# A nanobody against an HPF/RaiA family protein

Target, a bacterial ribosome-associated protein of the HPF/RaiA family: MNLKIVVRSHSDFSPILEDYLRKKVERLEHFNNQEVFDVEAILSEEGHQKVVELITRLKGKEMFARADAIEFQAAIDEAQQRLKAQLEKYFKKKIDLKRRG

Starting binder, a 120-residue nanobody: QVQLQESGGGLVQAGGSLRLSCAASGSISSILVMGWYRQAPGKEREFVAGIRSDGTTYYADSVKGRFTISRDNDTVYLQMNSLKPEDTAVYYCAAHVVDPSDGYSLHIYWGQGTQVTVSS

In silico complex, binder last:
């Protein structure tokens, strides 16, 4: 799994935050069974909200998750959970088709 | 585009001190964080300490109270006190650069590493 990080608001950026983001996104790697799995994470701010956007592409399908929170760690958690739910649905459908096929 | 030169490693007895230096050159205006990582034999590289361009510092829990990071212009220092055998590792200087020409993508540049050995 390849992770690209885009820092559009670097006032709160730290190596500790970067490590947290990498570890949270790496938990999604178990869905990457023989598929190329690239994740782009965009860190930004809107007003007092910290914004995290996660984008991934799987064989021509693009998935997007966004979350806003007062702190980046909370926004990362929520965005990761939203992307995880989309991946679970995608791979469950793929597994069902393989069993019928 | 960023070159990092480490120095100051060596052999020291447990309880001793060392000071590491890292000089940055090249396209240094976009460096957001400079700092240190370390890698012991058979282990993954881990974060040790970092300093932001605004002076904010960060430490791994394992080194808090023993190590101090500081900056003087383009050179970052890591003062390592109360050294333990478990601090033995290759220490790497790192620069975290946000590249405006690549949509603010984060890049990490690495030095070649300096060996720190703490004998019991």
């Amino acid at each position: 799994m390849n992770l690209k990080i885009v820092v559009r608001s670097h006032s709160d950026f730290s190596p500790i935050l970067e490590d947290y983001l990498r570890k949270k996104v790496e938990r999604l790697e178990h869905f990457n069974n023989q598929e190329v799995f690239d994740v782009e994470a965009i860190l930004s701010e809107e007003g007092h909200q910290k914004v995290v956007e996660l984008i991934t592409r799987l064989k021509g399908k693009e998935m997007f998750a966004r979350a806003d929170a007062i702190e980046f760690q909370a926004a990362i958690d929520e965005a990761q959970q939203r992307l995880k739910a989309q991946l679970e649905k995608y791979f469950k459908k793929k597994i069902d088709l393989k069993r019928r096929g | 585009q960023v070159q990092l030169q480490e120095s100051g490693g060596g052999l020291v007895q447990a309880g001793g001190s060392l000071r590491l230096s890292c000089a940055a050159s090249g396209s240094i205006s976009s460096i957001l964080v400079m700092g240190w990582y370390r890698q012991a034999p058979g282990k993954e590289r881990e974060f040790v300490a970092g300093i932001r361009s605004d002076g904010t510092t960060y430490y791994a829990d394992s080194v808090k109270g023993r190590f101090t990071i500081s900056r003087d212009n383009d050179t970052v220092y890591l003062q390592m006190n109360s050294l333990k055998p478990e601090d033995t590792a290759v220490y790497y200087c790192a620069a975290h650069v946000v590249d405006p020409s690549d949509g603010y993508s984060l890049h990490i540049y690495w030095g070649q590493g300096t060996q720190v050995t703490v004998s019991s």

The site runs from a target strand (K4 to V7), through a loop (R8 to S14), into a helix bearing P15, I16 and E18. The binder's CDR3 pairs with the strand through backbone hydrogen bonds, while CDR1, CDR2 and framework residue F47 meet the loop and helix. Numbering is sequential along each chain and follows no antibody scheme.

All structures and outcomes here are computed predictions, not measurements.

## CDR1 and CDR2 at the loop and helix

Binder L32, in CDR1, rests against target H10 and F13. Where does the L32→G variant land relative to the running best, for now the starting design?

Prediction: Far below it. No reliable placement on the target emerges. Glycine removes the side chain and loosens the backbone, and either effect could undermine contact with the loop.

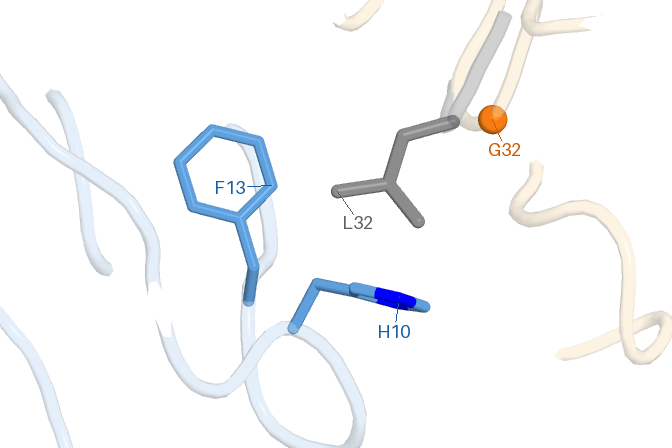
L32→G laid onto the earlier pose, with the old side chain in gray, the new residue in orange, and target H10 and F13 in blue. Here and below, any dashes link polar atoms that lie close in one sampled model; a bond that most other predictions lack is treated as absent in the text.

Binder Y58, in CDR2, lies against target S14, P15 and I16. Does Y58→D make a better or a worse binder?

Prediction: Neither; it stays comparable, and Y58 remains. Aspartate only grazes those residues, while binder H96 gains contact with target F13. The tyrosine ring appears dispensable.

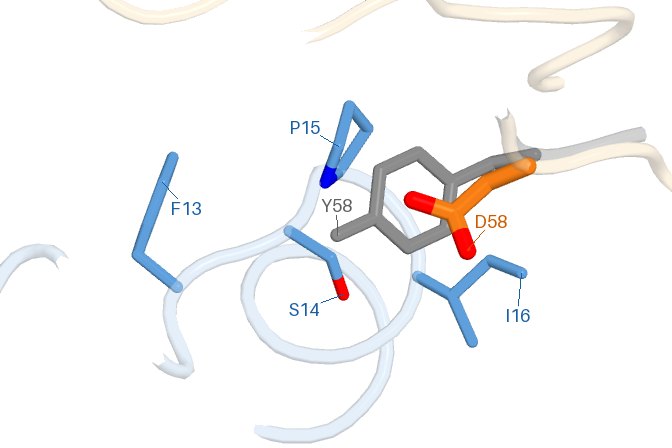
Y58→D beside target F13, S14, P15 and I16.

## The target strand and the adjoining loop

Binder G103, in CDR3, only brushes target V6 and R8. What effect does G103→A have on affinity?

Prediction: No discernible effect is expected, so G103 stays. Alanine skims target V6. Binder V98 gains contact with target H10, and binder Y104 loses its packing against target R8. An added methyl group this peripheral probably has little to offer.

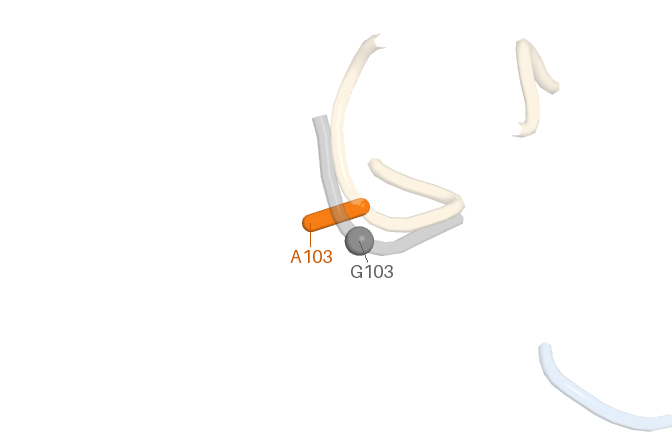
G103→A, with no target residue near enough to be drawn.

Binder S105, in CDR3, makes glancing contact with target K4, I5 and V6. True or false: compared with the running best, S105→Y changes binding very little?

Prediction: False; modelled binding improves, and this variant becomes the running best. Tyrosine lies against target K4, V6 and E40 and hydrogen-bonds to E40. Its ring probably covers the valine and the hydrocarbon stem of the lysine, while its hydroxyl finds a partner beyond serine's reach.

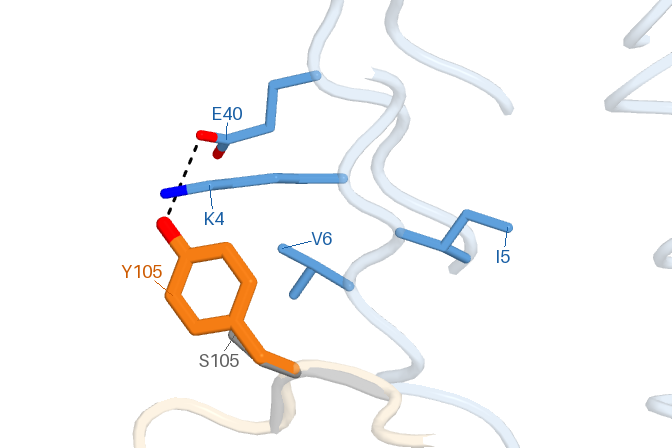
S105→Y with target K4, I5, V6 and E40.

Binder R52, in CDR2, hydrogen-bonds to the backbone of target H10, S11 and F13 and leans on S11. Good or bad for binding: R52→K?

Prediction: Bad, by a large computed margin, and the complex becomes uncertain. Lysine keeps the positive charge, so charge alone seems insufficient. Arginine's flat guanidinium group can donate hydrogen bonds across a span of backbone that lysine's single amine probably cannot cover.

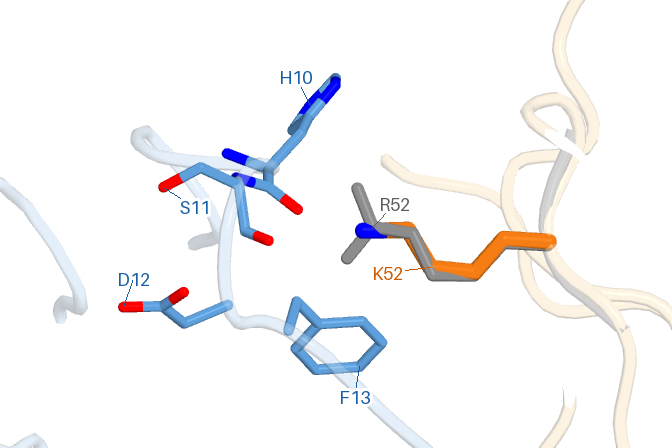
R52→K laid onto the earlier pose, with target H10, S11, D12 and F13.

Binder L106, in CDR3, pairs its backbone with target I5 and sets its side chain against target I5, F13 and E18. Where does L106→V land relative to the running best?

Prediction: Far below it, with no dependable binding geometry. Valine is shorter and branches nearer the backbone, so it may fail to fill the space between strand, loop and helix.

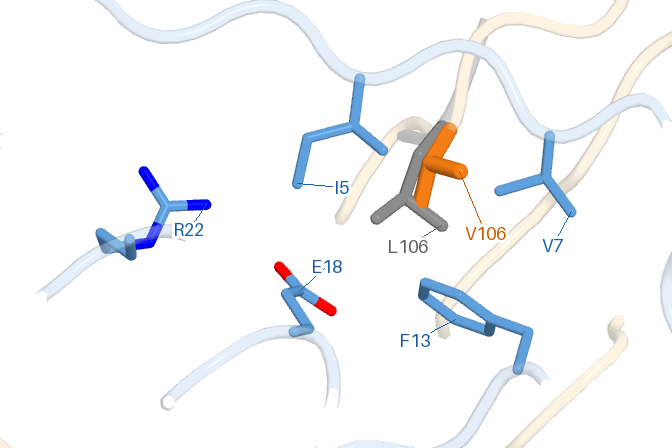
L106→V among target I5, V7, F13, E18 and R22.

Binder V98, in CDR3, sits against target V7. Would you expect a better or a worse binder from V98→R?

Prediction: A worse binder, as modelled. Arginine meets target H10 instead of V7, and contacts shift elsewhere. Binder Y37 and G103 gain hydrogen bonds to target E18 and H10, respectively, and binder F47 reaches target D19. However, binder H96 loses its hydrogen bond to target E18, and binder L106 stops packing against target I5 and E18. The new contacts apparently do not repay the disturbed packing.

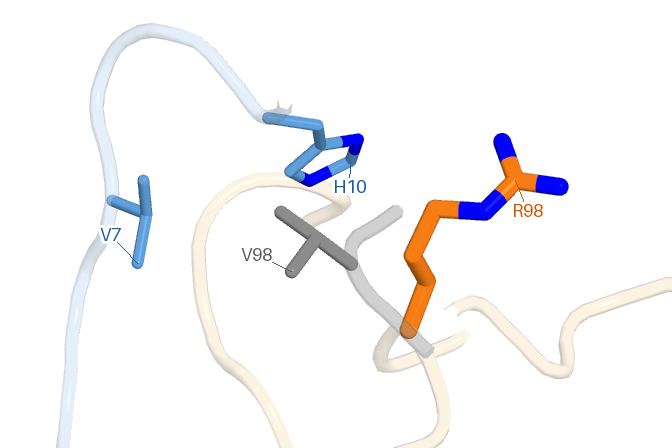
V98→R near target V7 and H10.

## The start of the helix

The running best still has Y58 against target S14, P15 and I16. How does Y58→I affect affinity?

Prediction: Computed affinity increases, and I58 joins Y105 in the running best. Isoleucine keeps the contacts with target S14 and I16 and gives up P15. Since aspartate only matches tyrosine, a compact nonpolar group may suit I16 best, though the contacts alone do not explain the gain.

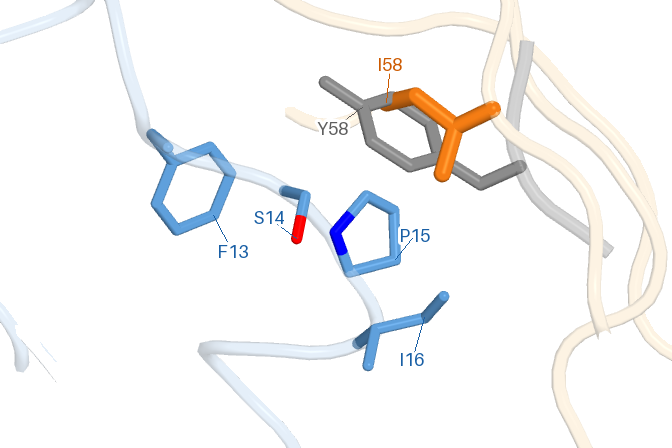
Y58→I beside target F13, S14, P15 and I16.

## CDR3 against target I5 and V7

Binder V98 still touches target V7. True or false: V98→F leaves binding nearly unchanged?

Prediction: False; predicted binding deteriorates sharply, and the variant cannot be placed with confidence. Phenylalanine is nonpolar like valine, but, as with arginine, its size may be more than this position can hold.

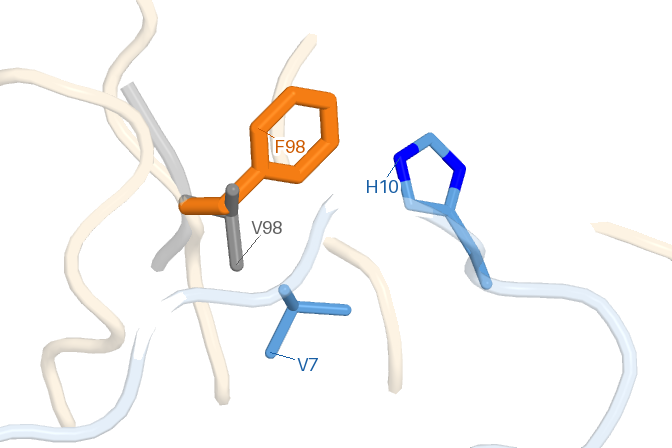
V98→F near target V7 and H10.

The substitution V98→P puts proline at that same contact with target V7. Is it good or bad for binding?

Prediction: Very bad, with no convincing complex modelled. Proline is close to valine in size, but it restricts the backbone and lacks an amide hydrogen, which may distort CDR3. V98 stays.

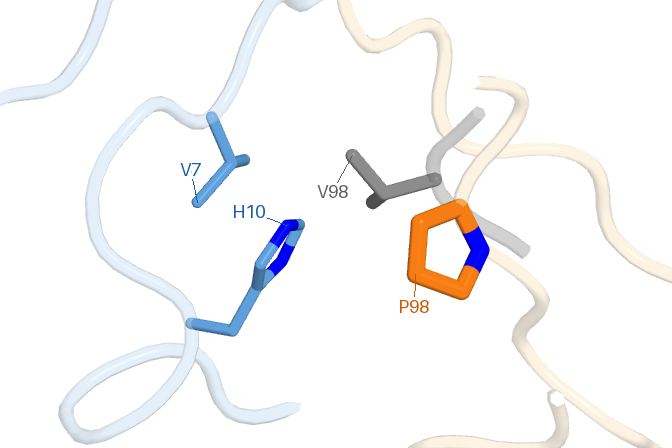
V98→P near target V7 and H10.

Binder L106 holds its backbone bond to target I5 and its packing against target I5, F13 and E18. Where does L106→Y stand against the running best?

Prediction: Far below it. Tyrosine retains those contacts and adds target V7, while binder H96 loses its hydrogen bond to target E18. The larger ring may crowd its neighbours; touching more residues need not mean fitting better.

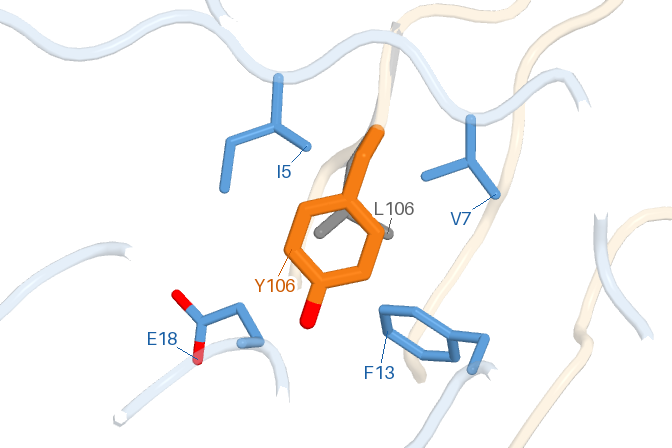
L106→Y among target I5, V7, F13 and E18.

L106→I replaces the same leucine, against target I5, F13 and E18, with its isomer. Does this give a better or a worse binder?

Prediction: A much worse binder is expected. Isoleucine keeps the backbone bond and touches target I5, V7 and F13, but leaves E18. Binder Y104 also loses its packing against target R8. With size unchanged, the position of the branch seems to matter.

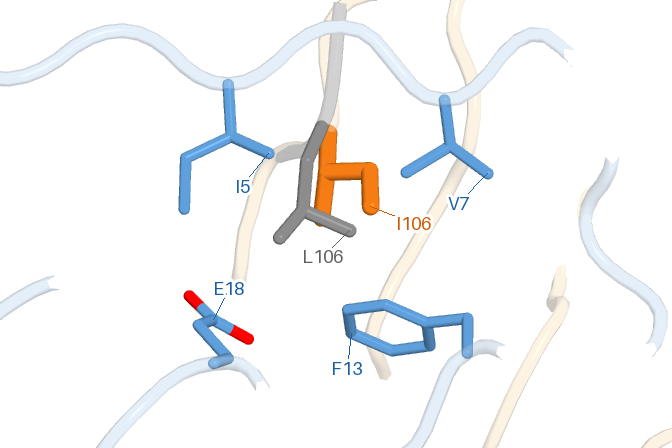
L106→I among target I5, V7, F13 and E18.

## Around target F13

Binder R52 hydrogen-bonds to the target backbone at H10, S11 and F13. Good or bad for binding: R52→Y?

Prediction: Bad; the computed loss is large, and the binder's position is unresolved. Tyrosine, like lysine, probably cannot reproduce arginine's array of hydrogen-bond donors.

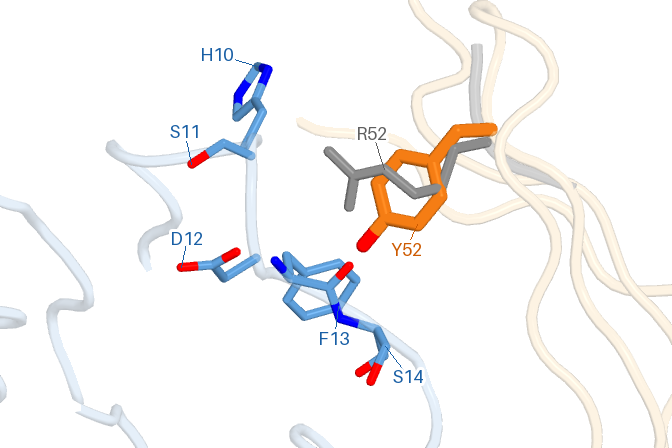
R52→Y laid onto the earlier pose, with target H10, S11, D12, F13 and S14.

Binder L32 still covers target H10 and F13. Where does L32→P land relative to the running best?

Prediction: Far below it, without a trustworthy pose. Proline stiffens a backbone and glycine loosens it, yet both fare badly, which suggests that losing leucine's reach is the shared problem. Either could also reshape CDR1.

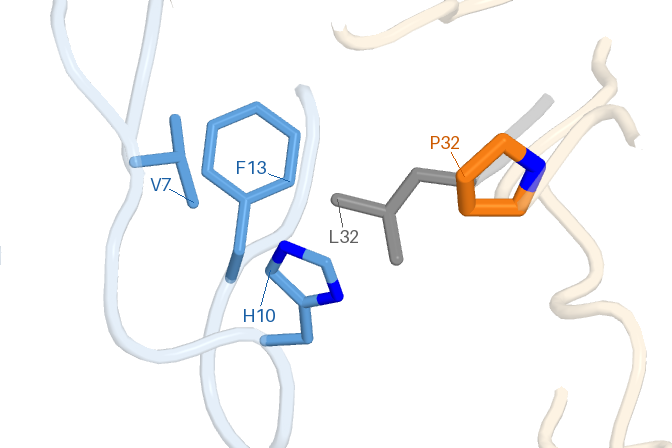
L32→P laid onto the earlier pose, with target V7, H10 and F13.

Binder H96, in CDR3, now lies against target F13 and P15 and hydrogen-bonds to target E18. What does H96→I do to affinity?

Prediction: Expected affinity decreases steeply, and no clear bound arrangement emerges. Isoleucine removes both a flat ring and a hydrogen bond, and this variant alone cannot tell which loss matters.

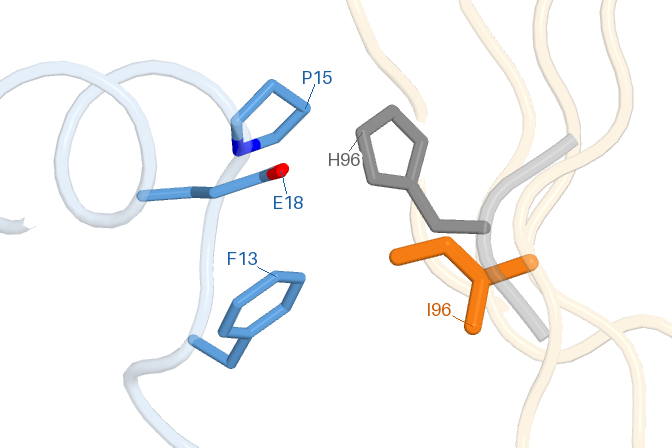
H96→I with target F13, P15 and E18.

Binder L106 remains between target I5, F13 and E18. True or false: L106→F makes little difference to binding?

Prediction: False; modelled binding deteriorates greatly, leaving the pose in doubt. With valine, isoleucine and tyrosine also faring poorly, the space appears to favor leucine's particular length and shape.

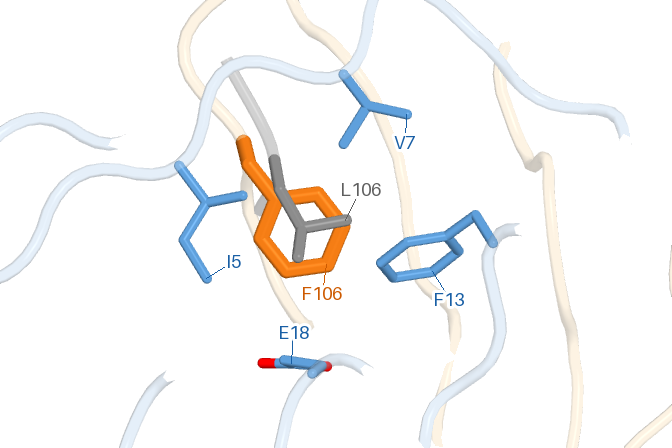
L106→F among target I5, V7, F13 and E18.

Binder H96 still contacts target F13 and P15 and hydrogen-bonds to target E18. Does H96→F yield a better or a worse binder?

Prediction: A better binder, as computed, and the substitution is kept. Phenylalanine presses against target F13, P15 and E18 without the hydrogen bond. Binder V33 loses contact with target F13, and binder L106 with target E18. Set beside the isoleucine result, this suggests that a flat aromatic ring matters more here than the polar bond.

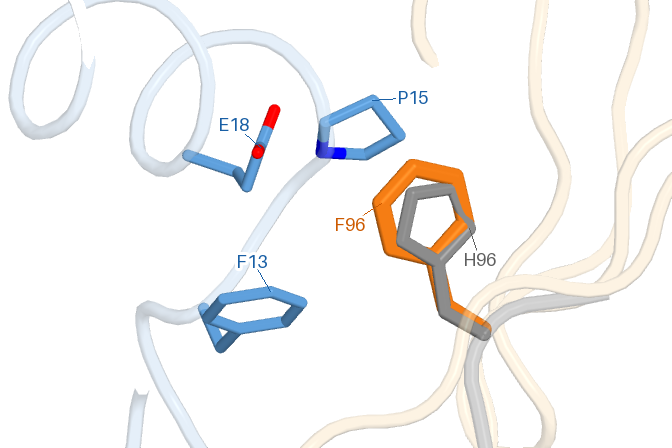
H96→F with target F13, P15 and E18.

## The whole interface

The best design carries Y58→I, H96→F and S105→Y. It is predicted to be far better than the start, and its interface is modelled with confidence.

Final sequence: QVQLQESGGGLVQAGGSLRLSCAASGSISSILVMGWYRQAPGKEREFVAGIRSDGTTIYADSVKGRFTISRDNDTVYLQMNSLKPEDTAVYYCAAFVVDPSDGYYLHIYWGQGTQVTVSS

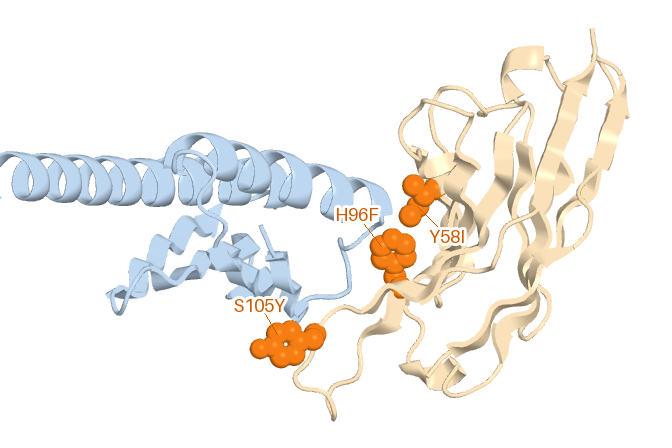
The final complex, with the target in pale blue, the binder in pale orange and the substituted side chains as orange spheres.

Along the target strand, the predictions favor a CDR3 whose backbone pairs through Y104 and L106 with target V7 and I5. They favor leucine at binder position 106, a small valine at 98 against target V7, and a tyrosine at 105 that spans target K4 and V6 to reach E40.

At the target loop, they favor binder L32 against H10 and F13, and binder R52 for hydrogen bonds to the backbone. At the helix, they favor an aromatic ring at binder position 96, beside target F13, P15 and E18, and a compact nonpolar side chain at the more tolerant position 58, beside target I16. Binder V33, Y37 and F47 complete the packing around target P15.

The predictions argue against glycine or proline at binder position 32, lysine or tyrosine at 52, isoleucine at 96, large residues or proline at 98, and aromatic or beta-branched residues at 106. Conservative-looking substitutions at 52 and 106 carry large predicted costs, so matching charge or hydrophobicity appears insufficient there unless the shape also fits.